# Designing a minibinder against valyl-tRNA synthetase

The target is valyl-tRNA synthetase from Alphaproteobacteria, possibly a single domain of it.

Target sequence: MDVTPLIPEGRQVVESYGGSRFRVTGTIYESSILVFPDRTLAWPVTTFEQIDAESLAAFHAEGMPPVDILLIGCGRQMRFIPADLRAALRAHGIVIDAMDTGAACRTYNVLMSEDRRVAAALIAVE

Starting binder: NLEEKIKELEELIIMFYERFGFYLSLIMQSPKTSKKFIELVKQNMEEQEKEIEEKMEEIKKEQ

This is the structural model for those sequences.
Amino acid sequence: MDVTPLIPEGRQVVESYGGSRFRVTGTIYESSILVFPDRTLAWPVTTFEQIDAESLAAFHAEGMPPVDILLIGCGRQMRFIPADLRAALRAHGIVIDAMDTGAACRTYNVLMSEDRRVAAALIAVE
Amino acid sequence: NLEEKIKELEELIIMFYERFGFYLSLIMQSPKTSKKFIELVKQNMEEQEKEIEEKMEEIKKEQ
């Protein structure tokens, strides 16, 4: 079983989503999540409107893996990201793209399998 | 209302354009582009095209 539930061993892969849950490399999360190449964190954001530069600060925080590409899973539908949020992340060298949560999971997995410095912020969906 | 639906269509088109640029930048950063990545791009872009087409049909029916 998981011996490090907050910092799972190995590469993080989003295995399933739905029912307000995610399964990431064998671990179940019953909330929105932040997914890094080497760990996954619970994310207290439940709606797209709650996303701001502060709620995404972990992707450039000290001690976290470097991130070049951030995928934002907006929930059931793709949402428009304000220009000032894009600029805030770009100032830290992070390019963002927003899509529905399912598309974000699939895109993250593909980019991760190609050893890209990718992370994801995923709003849970039913 | 019709005005609100047209604004939604404009936003979908802008997001489609931005997504295309995002994928192009990822391709240009890599020395090789995998078949898996290309298929993902095709799938995601086709889904966005369908959203745009559906919104256009809704607008046409209200005219």

All structures and binding effects described here are computed, not measured.

## The hydrophobic patch and its rim

What happens with alanine in place of binder Leu12 and tyrosine in place of Phe37? Leu12 grazes target Met78, while Phe37 rests on target Val110 and Leu111. Predicted binding is weaker, and the starting design remains the incumbent, the best so far. No reliable pose emerges. A hydroxyl may suit this nonpolar surface poorly, but either substitution could be responsible.

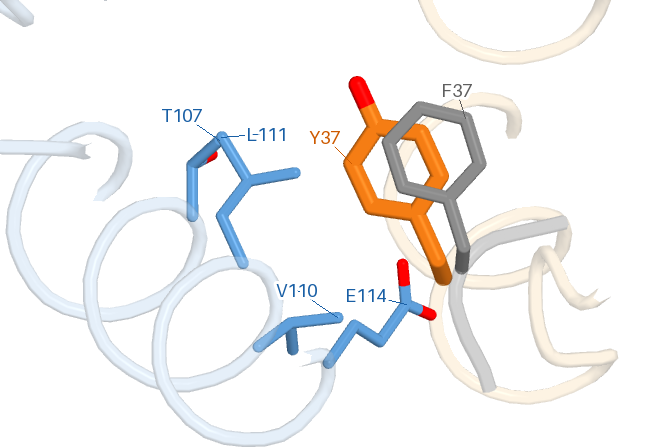
Tyrosine (orange) in place of Phe37 (gray), with target Val110 and Leu111 (blue). Here and below, any dashes link polar atoms that lie close in one sampled model; the text follows the consensus of the predictions, so the two can differ.

What about tyrosine in place of binder Phe22 and arginine in place of Gln29? Phe22 lies against target Ile69, Leu71, Val95 and Asp97; Gln29 hydrogen-bonds to target Arg116. The pair is computed to be unfavorable, with no dependable placement. Hydroxyl burial and repulsion between arginines are both plausible causes.

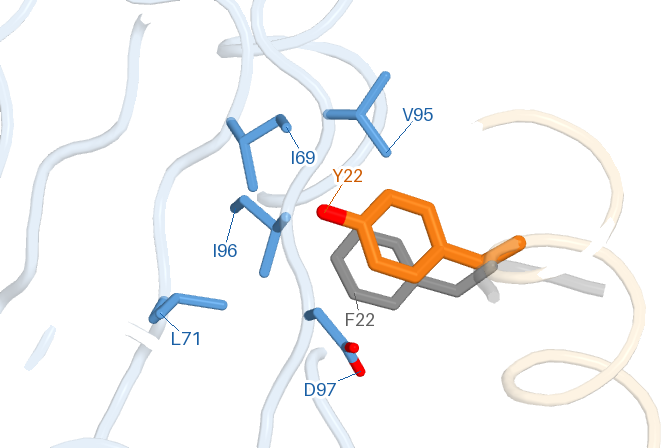
Tyrosine in place of Phe22, with target Ile69, Leu71, Val95 and Asp97.

How does arginine in place of binder Phe37 fare? Replacing the ring that touches target Val110 and Leu111 is predicted to be highly deleterious. The binder cannot be placed confidently, probably because this hydrophobic site accommodates charge poorly.

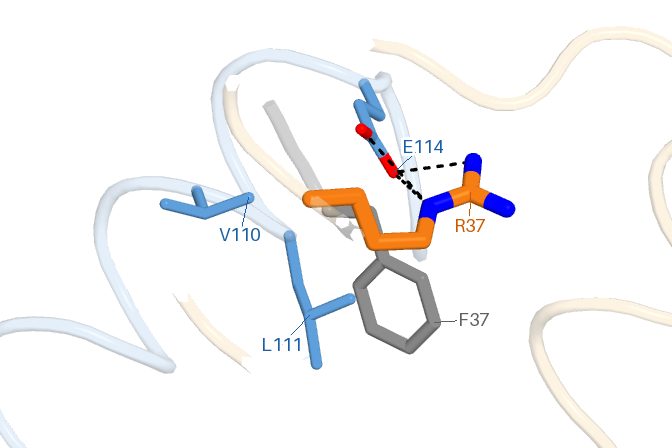
Arginine in place of Phe37, near target Val110, Leu111 and Glu114.

## Around target Asp97, Arg86 and Arg116

What follows from histidine in place of binder Arg19 and lysine in place of Ser30? Arg19, on the first helix, forms a salt bridge with target Asp97, touches Met99 and hydrogen-bonds to the Ala98 backbone. Ser30, in the loop, skims target Arg116. Predicted binding is much stronger, and this variant becomes the incumbent. His19 hydrogen-bonds to target Asp97 and the Ala98 backbone, while Lys30 lies along target Arg116 and bonds to the Glu114 backbone. Binder Gln43 and Glu51 also gain contact with target Arg106 and Met78, respectively. The compact histidine, a better-anchored loop or both may explain the gain.

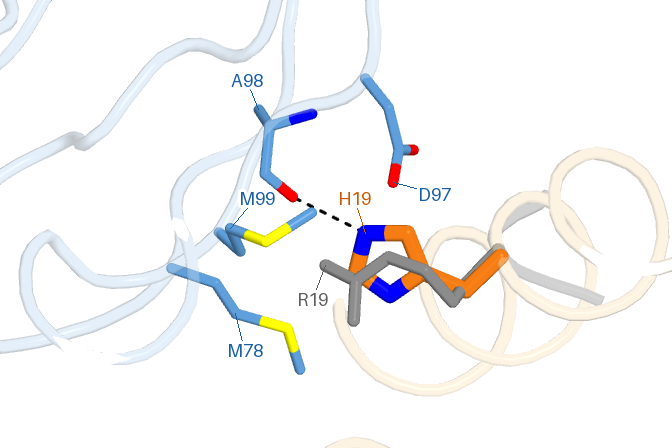
Histidine in place of Arg19, with target Asp97, Ala98 and Met99.

And tyrosine in place of both binder Glu18 and Lys30? Glu18 forms a salt bridge with target Arg86; Lys30 holds target Glu114 and Arg116. This variant is expected to hurt. Tyr30 preserves the loop contacts, and Tyr18 hydrogen-bonds to target Arg86 and the Ile96 backbone, but binder Glu51 leaves target Met78. The contacts offer no clear explanation.

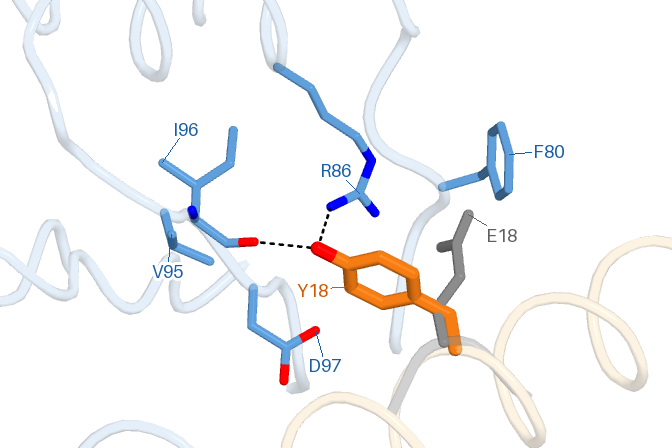
Tyrosine in place of Glu18, with target Arg86, Ile96 and Asp97.

## The second helix along target Met78 and Val110

What does serine in place of binder Gln48 do? The glutamine leans on target Met78. The substitution is predicted to be beneficial and is carried forward. Ser48 still touches that methionine, while binder Phe22 regains target Val95 and binder Gln43 loses target Arg106. A small, uncharged side chain may let the helices settle better.

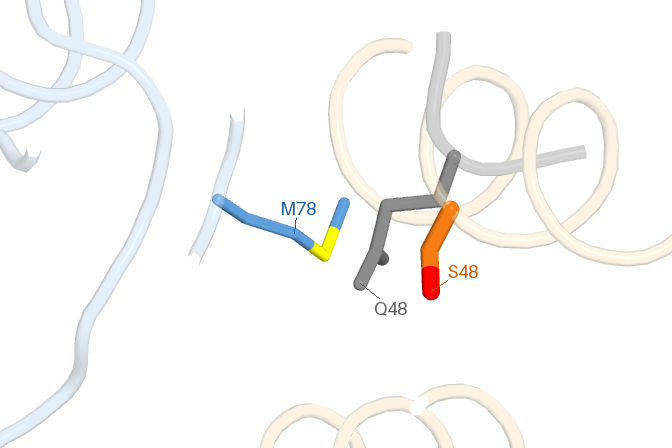
Serine in place of Gln48, beside target Met78.

Does arginine in place of binder Glu51 matter? The glutamate also touches target Met78. The substitution is predicted to be neutral and is not kept. Arg51 adds contact with target Gln77 and a hydrogen bond to the Met78 backbone, which apparently contribute little.

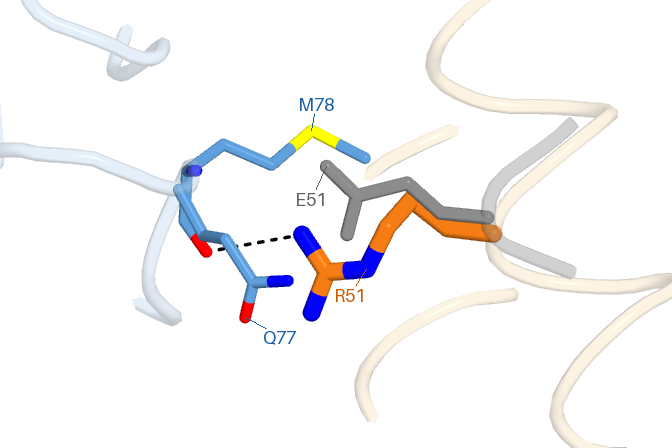
Arginine in place of Glu51, with target Gln77 and Met78.

What of arginine in place of binder Lys36, which rests on target Val110? Predicted binding is essentially unchanged, so lysine stays. Arginine makes the same contact, suggesting that either long, positive side chain serves.

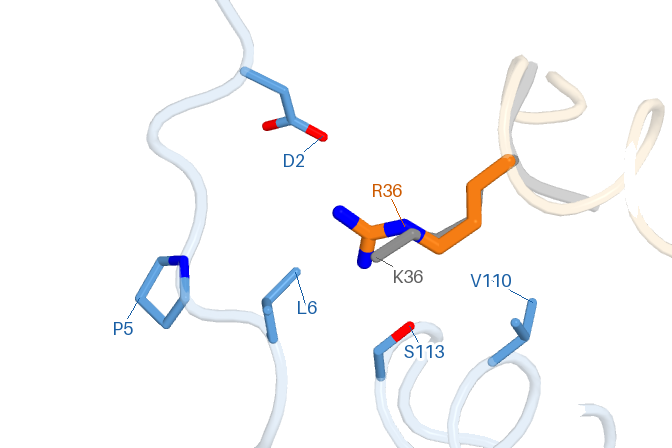
Arginine in place of Lys36, near target Val110 and Ser113.

## The first helix along target Phe80

How do leucine in place of binder Ile14 and glutamine in place of Glu18 fare? Ile14 touches target Phe80, and Glu18 pairs with target Arg86. Together they are predicted to be harmless, without displacing the incumbent. Both new residues touch target Phe80, and Gln18 hydrogen-bonds to target Arg86, so the salt bridge appears dispensable.

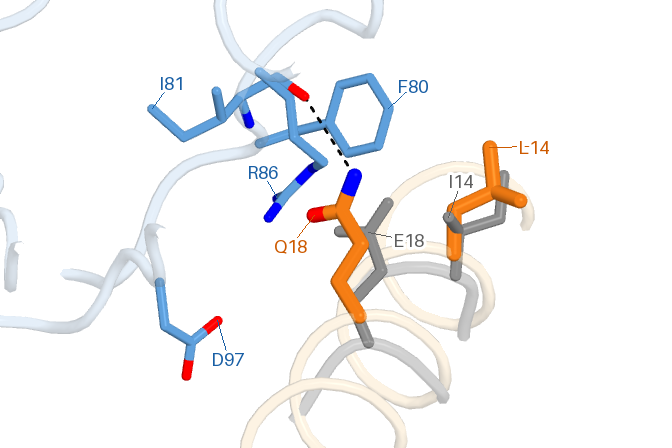
Glutamine in place of Glu18 and leucine in place of Ile14, with target Phe80 and Arg86.

What about valine in place of binder Ile14 and tyrosine in place of His19? Ile14 meets target Phe80, while His19 hydrogen-bonds to target Asp97. The variant is computed to be strongly unfavorable, and its pose is uncertain. Tyrosine may not fit the histidine's site, or valine may cover too little of the target ring.

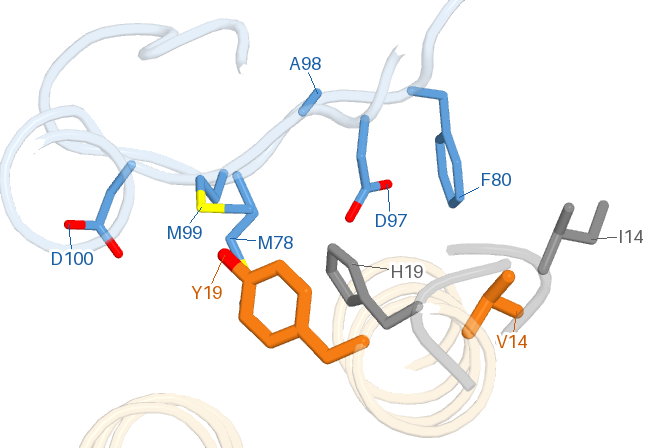
Tyrosine in place of His19 and valine in place of Ile14, with target Phe80 and Asp97.

Does lysine in place of binder Glu11 change anything? The glutamate lies against target Phe80. Reversing its charge is predicted to be neutral, and the incumbent stands. Lys11 only brushes the ring, suggesting a peripheral position.

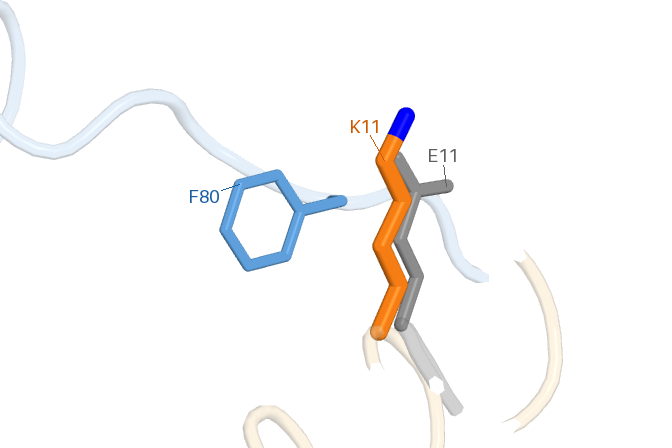
Lysine in place of Glu11, beside target Phe80.

## The target helix around Thr107

What comes of tryptophan in place of binder Phe37 and aspartate in place of Ser48? In the incumbent, these positions touch target Leu111 and Met78, respectively. The pair is expected to hurt considerably. Trp37 spreads across target Thr107, Val110 and Leu111, but Asp48 sits near negatively charged target Asp100. Binder His19 loses its hydrogen bond to target Asp97, and binder Lys30 trades its backbone bond to target Glu114 for a salt bridge. Repulsion, excess bulk or both may unsettle the interface.

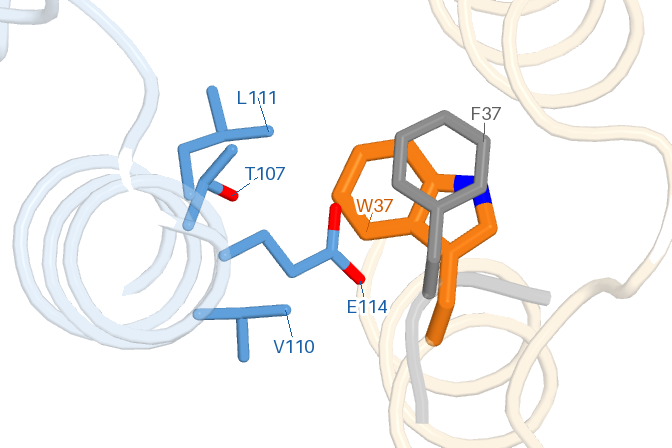
Tryptophan in place of Phe37, with target Thr107, Val110 and Leu111.

And aspartate in place of binder Gln29, with tyrosine in place of Asn44? The original residues hydrogen-bond to target Arg116 and Thr107, respectively. Predicted binding is far weaker, with no trustworthy pose. Tyrosine may crowd the target helix, although its effect cannot be separated from the aspartate's.

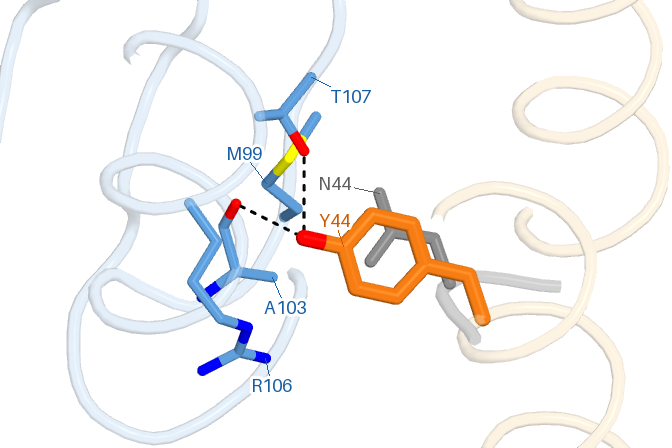
Tyrosine in place of Asn44, with target Ala103, Arg106 and Thr107.

What happens with glutamine in place of binder Glu18 and isoleucine in place of Leu40? Glu18 pairs with target Arg86; Leu40 sits against target Arg106, Thr107 and Val110. The combination is predicted to be helpful and becomes the incumbent. Gln18 hydrogen-bonds to target Arg86, and Ile40 keeps the leucine's partners, although binder Gln29 and Lys36 lose contacts. Isoleucine's branching may fit the helix better, but neither substitution is tested alone.

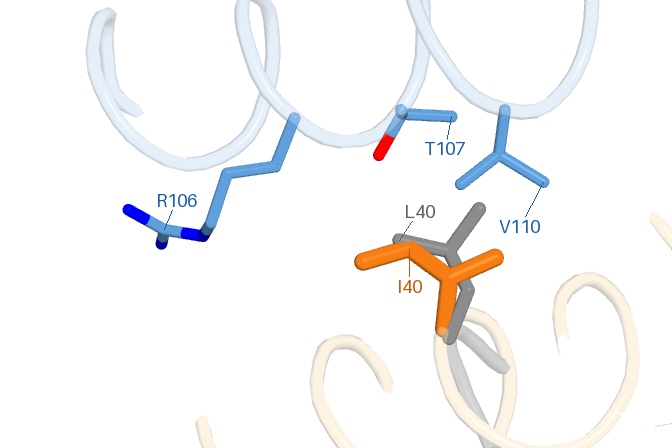
Isoleucine in place of Leu40, with target Arg106, Thr107 and Val110.

## The two ends of the interface

How do tryptophan in place of binder Glu11 and isoleucine in place of Glu51 fare? The glutamates touch target Phe80 and Met78, respectively. This variant is predicted to be harmful. Both replacements scarcely reach those partners, and binder Ser48 loses target Met78. Added hydrophobicity seems of little use without close packing.

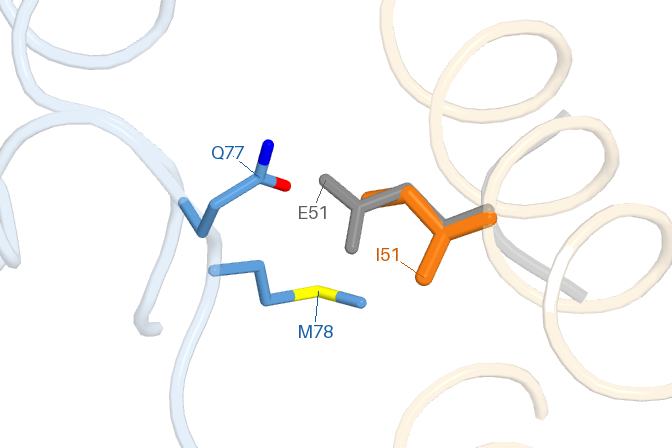
Isoleucine in place of Glu51, near target Gln77 and Met78.

What about lysine in place of binder Glu11 and alanine in place of Leu26? Glu11 touches target Phe80, while Leu26, late in the first helix, nestles against target Ile69 and Leu111. The pair is computed to be very unfavorable. Lys11 keeps its contact; Ala26 retains a backbone hydrogen bond to target Arg116 but loses both hydrophobic partners. Since lysine alone is predicted to be neutral in an earlier incumbent, the missing leucine is the likely cause.

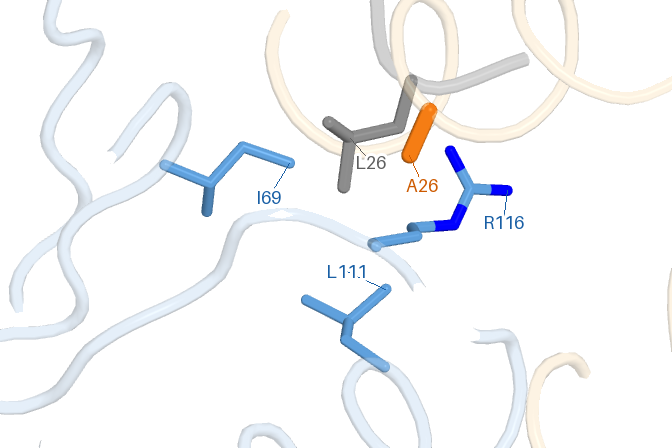
Alanine in place of Leu26, with target Ile69, Leu111 and Arg116.

## The whole interface

The best design carries Gln18, His19, Lys30, Ile40 and Ser48, and its predicted binding is much stronger than the starting binder's, with a confidently modelled interface.

Final binder: NLEEKIKELEELIIMFYQHFGFYLSLIMQKPKTSKKFIEIVKQNMEESEKEIEEKMEEIKKEQ

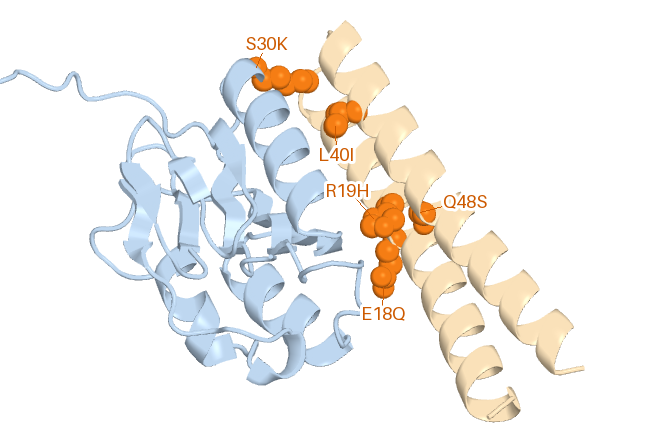
The final complex, with the target pale blue, the binder pale orange and the substituted side chains as orange spheres.

What does this target want from a binder? The predictions favor a fitted hydrophobic core: binder Phe22, Leu26 and Phe37 over the patch containing target Ile69, Leu71 and Leu111, and binder Ile40 against the target helix. Binder Ile14 and Met15 cover target Phe80, though the methionine is never varied.

Around that core, they favor hydrogen bonds from binder Gln18 to target Arg86, His19 to target Asp97, Lys30 and Ser34 to target Glu114, and Asn44 to target Thr107, plus a small, neutral residue at binder position 48. Binder positions 11, 36 and 51 tolerate the long, charged alternatives tried.

They argue against arginine at binder position 37 and, probably, shortening Leu26. Less certainly, because these substitutions come in pairs, they disfavor tyrosine at 19, 22, 37 or 44, tryptophan at 37, and a negative charge at 48 beside target Asp100.